# A nanobody against a helical face of a VapC45 PIN-like domain

The most distinctive residue of this site was a leucine near the end of a target helix, close to an alanine and a tyrosine on the same face. The target was the VapC45 PIN-like domain-containing protein from Pseudomonadota, and the binder was a nanobody. Structures and outcomes alike were computed: a prediction of the interface, not an assay, decided each ranking.

Target sequence: MKFFFDNNLSKHLAHGNGELSTITPGVEQVIHLTDRFARDAPDLTWIGELAEDGPWYIISIDRFKKQHGAEREAIRRAGHTVFILDAQWSKHEFWLQGARLVRWWPQIVAYSALVSGGAYRVPWQHSPTAKLQAIGF

Starting nanobody, numbered sequentially rather than by an antibody scheme: EVQLVESGGGLVQPGGSLTLSCAASGFTIINSHAAWYRQAPGKKRELVAYILDYGETSYMKSVKGRFTISRDNAKNSVYLQMNSLRAEDTAVYYCAAASVMTGFTYWGQGTLVTVSS

Predicted complex (target, then binder):
Amino acid sequence: MKFFFDNNLSKHLAHGNGELSTITPGVEQVIHLTDRFARDAPDLTWIGELAEDGPWYIISIDRFKKQHGAEREAIRRAGHTVFILDAQWSKHEFWLQGARLVRWWPQIVAYSALVSGGAYRVPWQHSPTAKLQAIGF
Amino acid sequence: EVQLVESGGGLVQPGGSLTLSCAASGFTIINSHAAWYRQAPGKKRELVAYILDYGETSYMKSVKGRFTISRDNAKNSVYLQMNSLRAEDTAVYYCAAASVMTGFTYWGQGTLVTVSS
């Protein structure tokens, strides 16, 4: 499985989770947008280019609603899966985001190991009963 | 030691039914997503159905309406009810579970289903 963090998340969150994931069989790569693309790369550009060696599991706060759904269609055509961190995530500083992402990470990986495609909401709140929520793309 | 053990495979006529069972040990299936995969000779393993830890299910198009995935947390087991079986359903069927606690995925050894006249 290959994971890609959008530019609306810190590269340090991506690289830190990448290092932690070295103990998890099946996690091949964890990269940030800036590892492979210019910081300002248009979404359609990197979505399309990731399809060449895809599918990818995308972590982002962006819901990809712009351009009349062209971004969502590109994600569907590429076979990418999107985990959308809900709006509460951006209200917290880096270290709180890091701690919460580590708590969610096993569930994200478990889902990614069994299925691909679609979009899932990752709530900020995490508890033993917290779940990923399928959303329309 | 973590194990998934499938059972219930065998020879069945077209239109017949089988129930596959997958018993987990060494971990609790309640904290896992579970799936059935199948692999026909010379073909890639394909996802047949999954059930998420909170009960949401999904099926491949060719089995929707014929197959039902279910779980029994008290028996630590996952099931695949297969009805209206067809020759193209002939394959080795694998149980898989992905732990939401660890991110680890576990696989069974497989059970053969043969659909033949």

In the starting model that leucine, target L114, lay against binder H33, A35 and A98. Binder Y50, L52 and V100 covered the helix and the loop just after it, D53 and Y54 met target K131 in another loop, and F104 rested on target T24 and P25. Each round made one binder mutation in the running best, and only mutations that ranked higher were carried forward.

## CDR2 beside the helix and the lysine loop

Round 1 made Y54F, and predicted affinity stayed about the same. The tyrosine had leaned on target K131, whereas the phenylalanine could not be placed reliably. The hydroxyl seemed dispensable, but with no gain the starting design remained the running best.

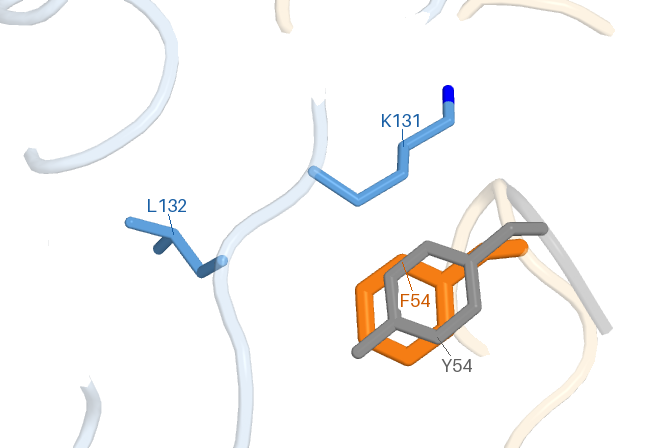
Y54F is shown with target K131 and L132, with the old side chain in gray, the new one in orange and target residues in blue. The close-ups each come from a single predicted structure, whose polar contacts are dashed; a bond that most other predictions lack is treated as absent in the text.

E56I, in round 2, was predicted to be tolerated, with no advantage, and was not kept. The glutamate had only grazed target A134, and the isoleucine found no consistent partner. In this design, apparently, little depended on the charge.

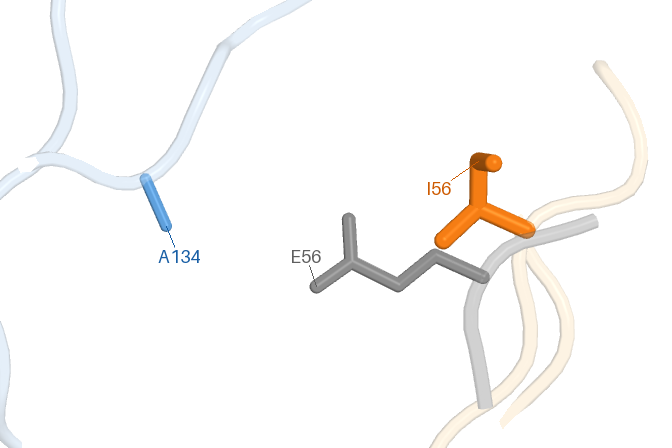
E56I is shown with target A134.

With L52V in round 3, predicted affinity fell. The leucine had rested against the side chain's aromatic neighbour, target Y111, and the variant had no dependable pose. Valine is shorter and branches closer to the backbone, so it may have been unable to reach the tyrosine.

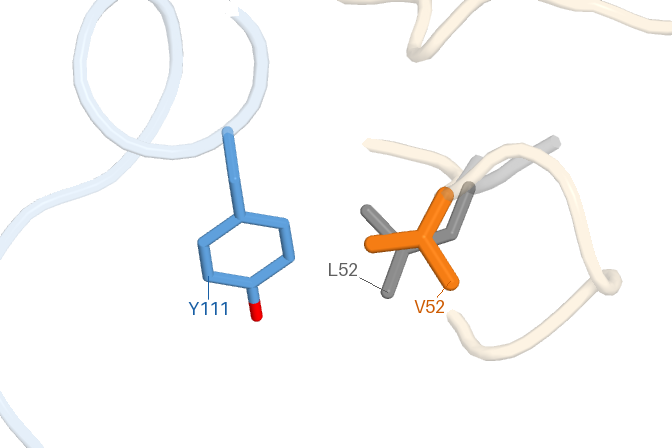
L52V is shown with target Y111.

## Around the end of the helix

Round 4 tried T105K, which ranked lower. The threonine, in CDR3, had made only glancing contact with target A113, and the lysine's placement was uncertain. A long, charged side chain may suit this nonpolar end of the helix poorly, though the contacts did not establish a cause.

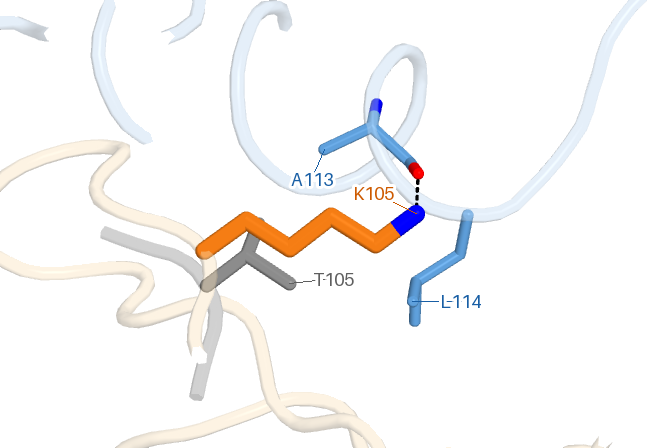
T105K is shown with target A113 and L114.

A35Y followed in round 5 and was predicted to bind worse. The small CDR1 alanine had sat directly against target L114, and the variant gave no trustworthy pose. The likeliest reading was that the methyl group left room for the leucine, and that an aromatic ring competed for the same space.

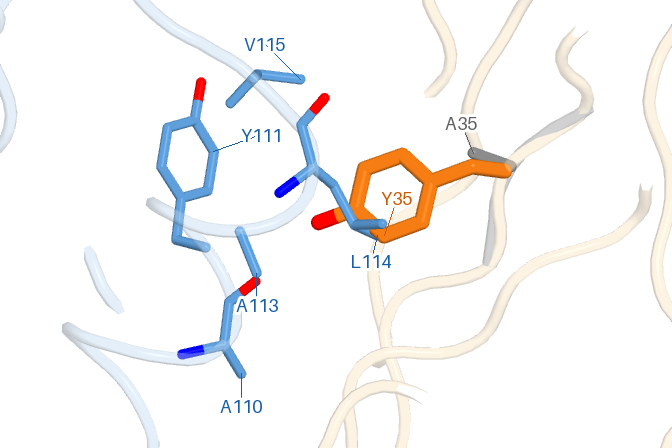
A35Y is laid onto the earlier design's pose, with target A110, Y111, A113, L114 and V115.

In round 6, A34M ranked higher and became the running best. Both alanine and methionine merely brushed target L114, so the contacts did not explain the gain. This CDR1 position usually points into a nanobody's core, where methionine may have filled space and steadied the neighbouring H33 and A35.

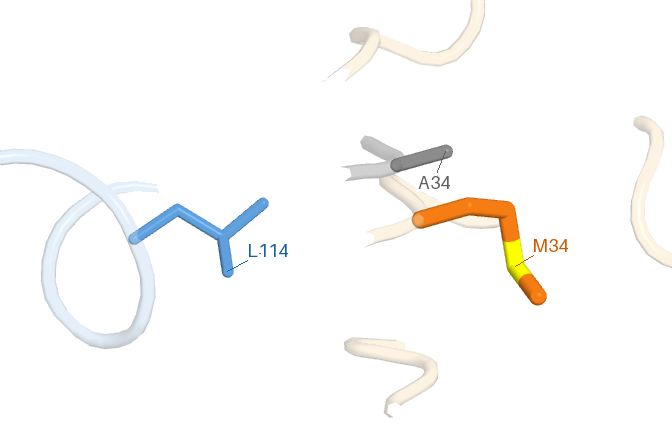
A34M is shown with target L114.

## CDR3 along the helix

The predicted effect of T102S in round 7 was positive, and it joined A34M in the running best. The threonine had lightly touched target P106; the serine did the same and also skimmed target T24. Binder V100 regained its packing against target Q107, a contact seen in the starting model. Removing a methyl group may have let the loop settle more comfortably on the helix.

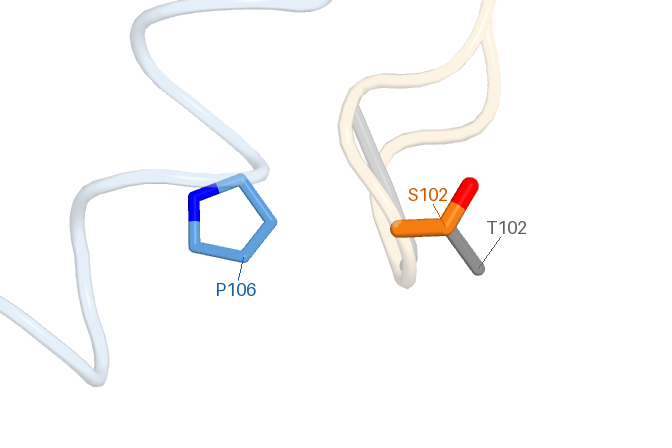
T102S is shown with target P106.

Round 8 made V100Y, and predicted affinity fell sharply. The valine had lain against target Q107, but no convincing arrangement emerged with tyrosine. A compact side chain probably fitted between loop and helix where a long ring could not.

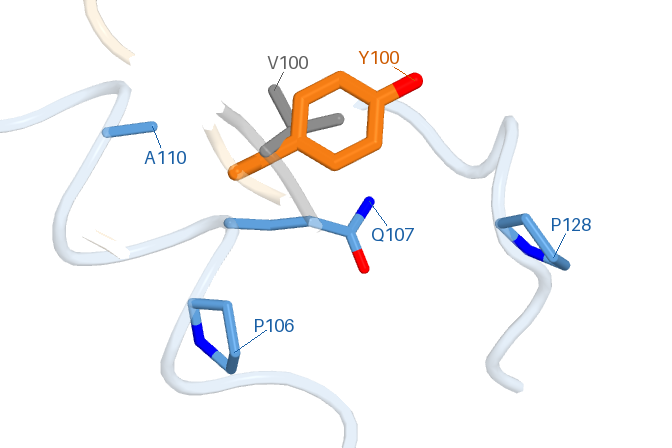
V100Y is shown with target P106, Q107, A110 and P128.

G103W, in round 9, was predicted to be severely damaging. The glycine had been in light contact with target T24, P106, V109 and A110, and the variant could not be positioned with confidence. With the binder's backbone so near the target, there was probably no space for an indole.

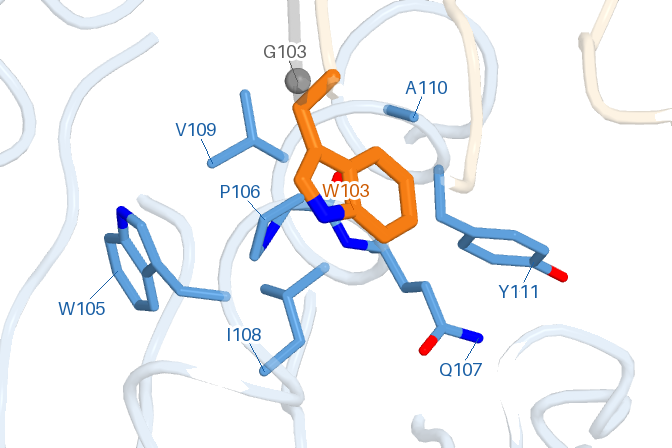
G103W is laid onto the earlier design's pose, with target W105 through Y111.

Round 10 tried G103S at the same position, and it too ranked far lower than the running best. The glycine's light contacts again gave way to an uncertain pose. That even serine fared so badly suggested either that there was no room for any side chain or that the loop needed a backbone conformation favored by glycine. Faint contacts did not mean the position was free to vary.

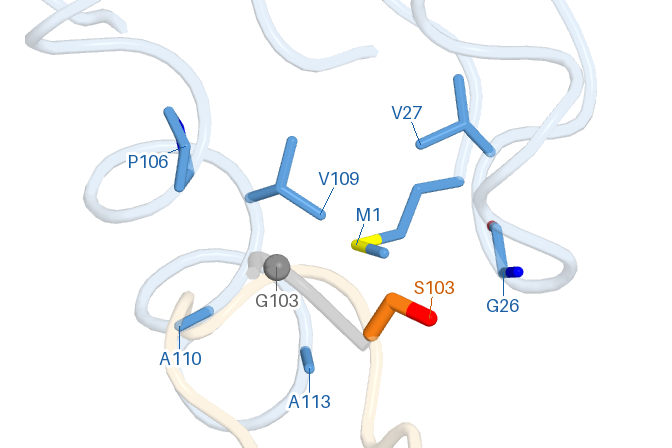
G103S is laid onto the earlier design's pose, with target residues including P106, V109, A110 and A113.

## CDR2 and the rim of the site

In round 11, E56H was predicted to bind far worse. In the running best the glutamate lay just within reach of target K131, while the histidine held no stable contact. Losing a negative charge near the lysine may have mattered, but isoleucine had also removed that charge without penalty in the starting design. The cause could therefore have been histidine itself or the changed background, and the contacts did not distinguish them.

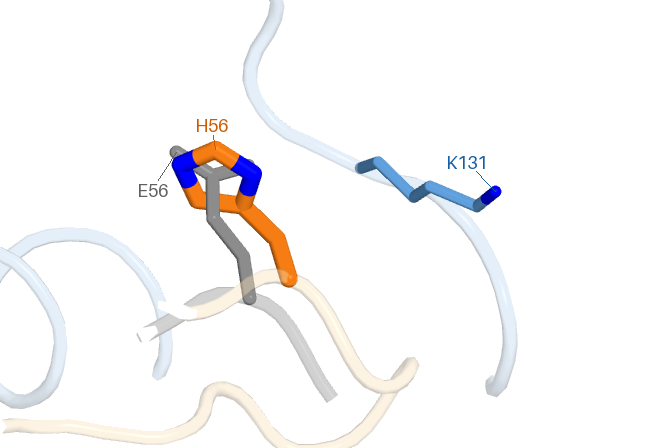
E56H is shown with target K131.

Predicted affinity rose with D53Q in round 12, making A34M/T102S/D53Q the running best. The aspartate had formed a salt bridge with target K131 in the starting model, but by this stage it had no regular partner. The glutamine made slight contact with target P128 and T129. A longer, neutral side chain may have suited this loop better than an unpaired charge, although such light contacts were thin evidence.

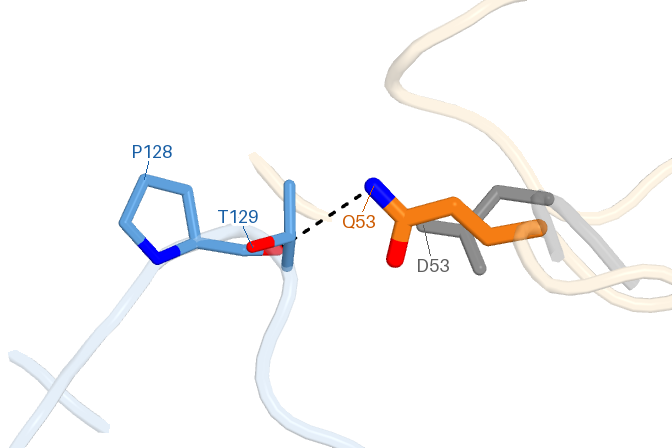
D53Q is shown with target P128 and T129.

Y50N, in round 13, had a strongly negative predicted effect. The tyrosine had covered target L114 and V115. The asparagine instead made a hydrogen bond to the backbone of L114, and binder L52 picked up contact with V115. Neither appeared to compensate for the loss of a broad aromatic surface against these hydrophobic side chains.

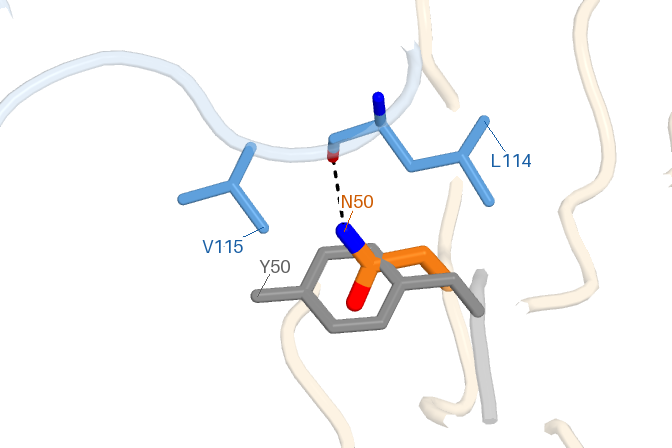
Y50N is shown with target L114 and V115.

Round 14 returned to CDR3 with S102K, which ranked lower. The serine had just reached target P106; the lysine grazed both P106 and target T24, and binder V100 added packing on target A110. These extra contacts did not account for the loss. Since serine outranked both threonine and lysine, a small side chain seemed to suit the position best.

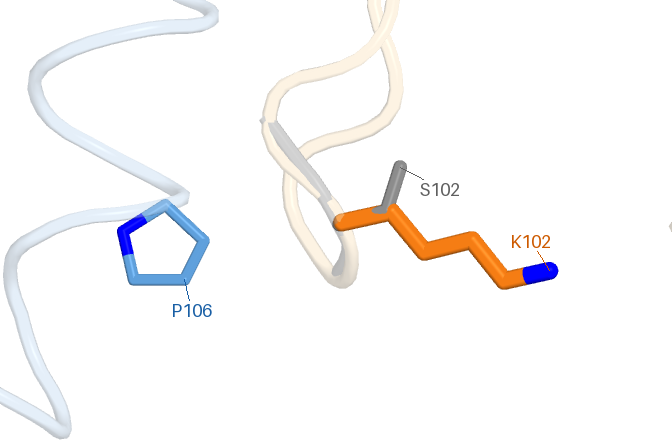
S102K is shown with target P106.

Y54Q, in round 15, left the ranking essentially unchanged and was not carried forward. The glutamine lay against target K131 as the tyrosine had, and added hydrogen bonds to the backbone of target T129 and A130. Those bonds may only have repaid the cost of taking polar groups out of water. Together with Y54F, this suggested a permissive position.

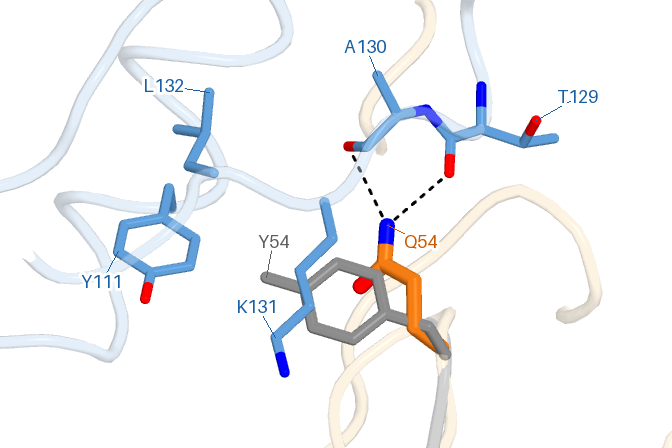
Y54Q is shown with target Y111 and T129 through L132.

## The interface as a whole

The best design overall was A34M/T102S/D53Q, which ranked far higher than the start. Its interface was predicted with moderate confidence.

Final sequence: EVQLVESGGGLVQPGGSLTLSCAASGFTIINSHMAWYRQAPGKKRELVAYILQYGETSYMKSVKGRFTISRDNAKNSVYLQMNSLRAEDTAVYYCAAASVMSGFTYWGQGTLVTVSS

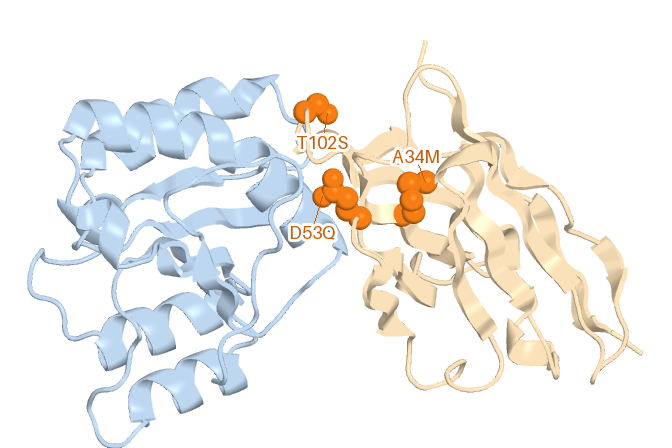
The whole final complex is shown with the target in pale blue, the binder in pale orange and the side chains of A34M/T102S/D53Q as orange spheres.

The predictions favored a binder that surrounded target L114 and its neighbours with a mix of rings and small nonpolar side chains. In the final model, binder H33, A35, Y50 and the framework residue Y37 all met L114, with Y50 also covering target V115. Binder H33 and A98 lay on target A110, L52 on target Y111, and V100 on target Q107. At the edges, binder F104 rested on target I23 and T24, while target K131 had binder Y54 against it and formed a salt bridge with binder E56. The roles of H33, Y37, A98 and F104 came from the models alone, since none was mutated.

Among the binder residues compared, the predictions preferred alanine at 35, an aromatic ring at 50, the reach of leucine at 52, and a compact CDR3 with valine at 100, serine at 102 and glycine at 103. They also favored methionine at 34 and neutral glutamine at 53, although neither had much contact with the target. Position 54 accepted either a ring or an amide, and glutamate was the safest choice at 56. The changes to avoid were bulk at 35 or 100, a side chain at 103, lysine at 102 or 105, histidine at 56, shortening at 52, and trading the hydrophobic cover at 50 for a hydrogen bond.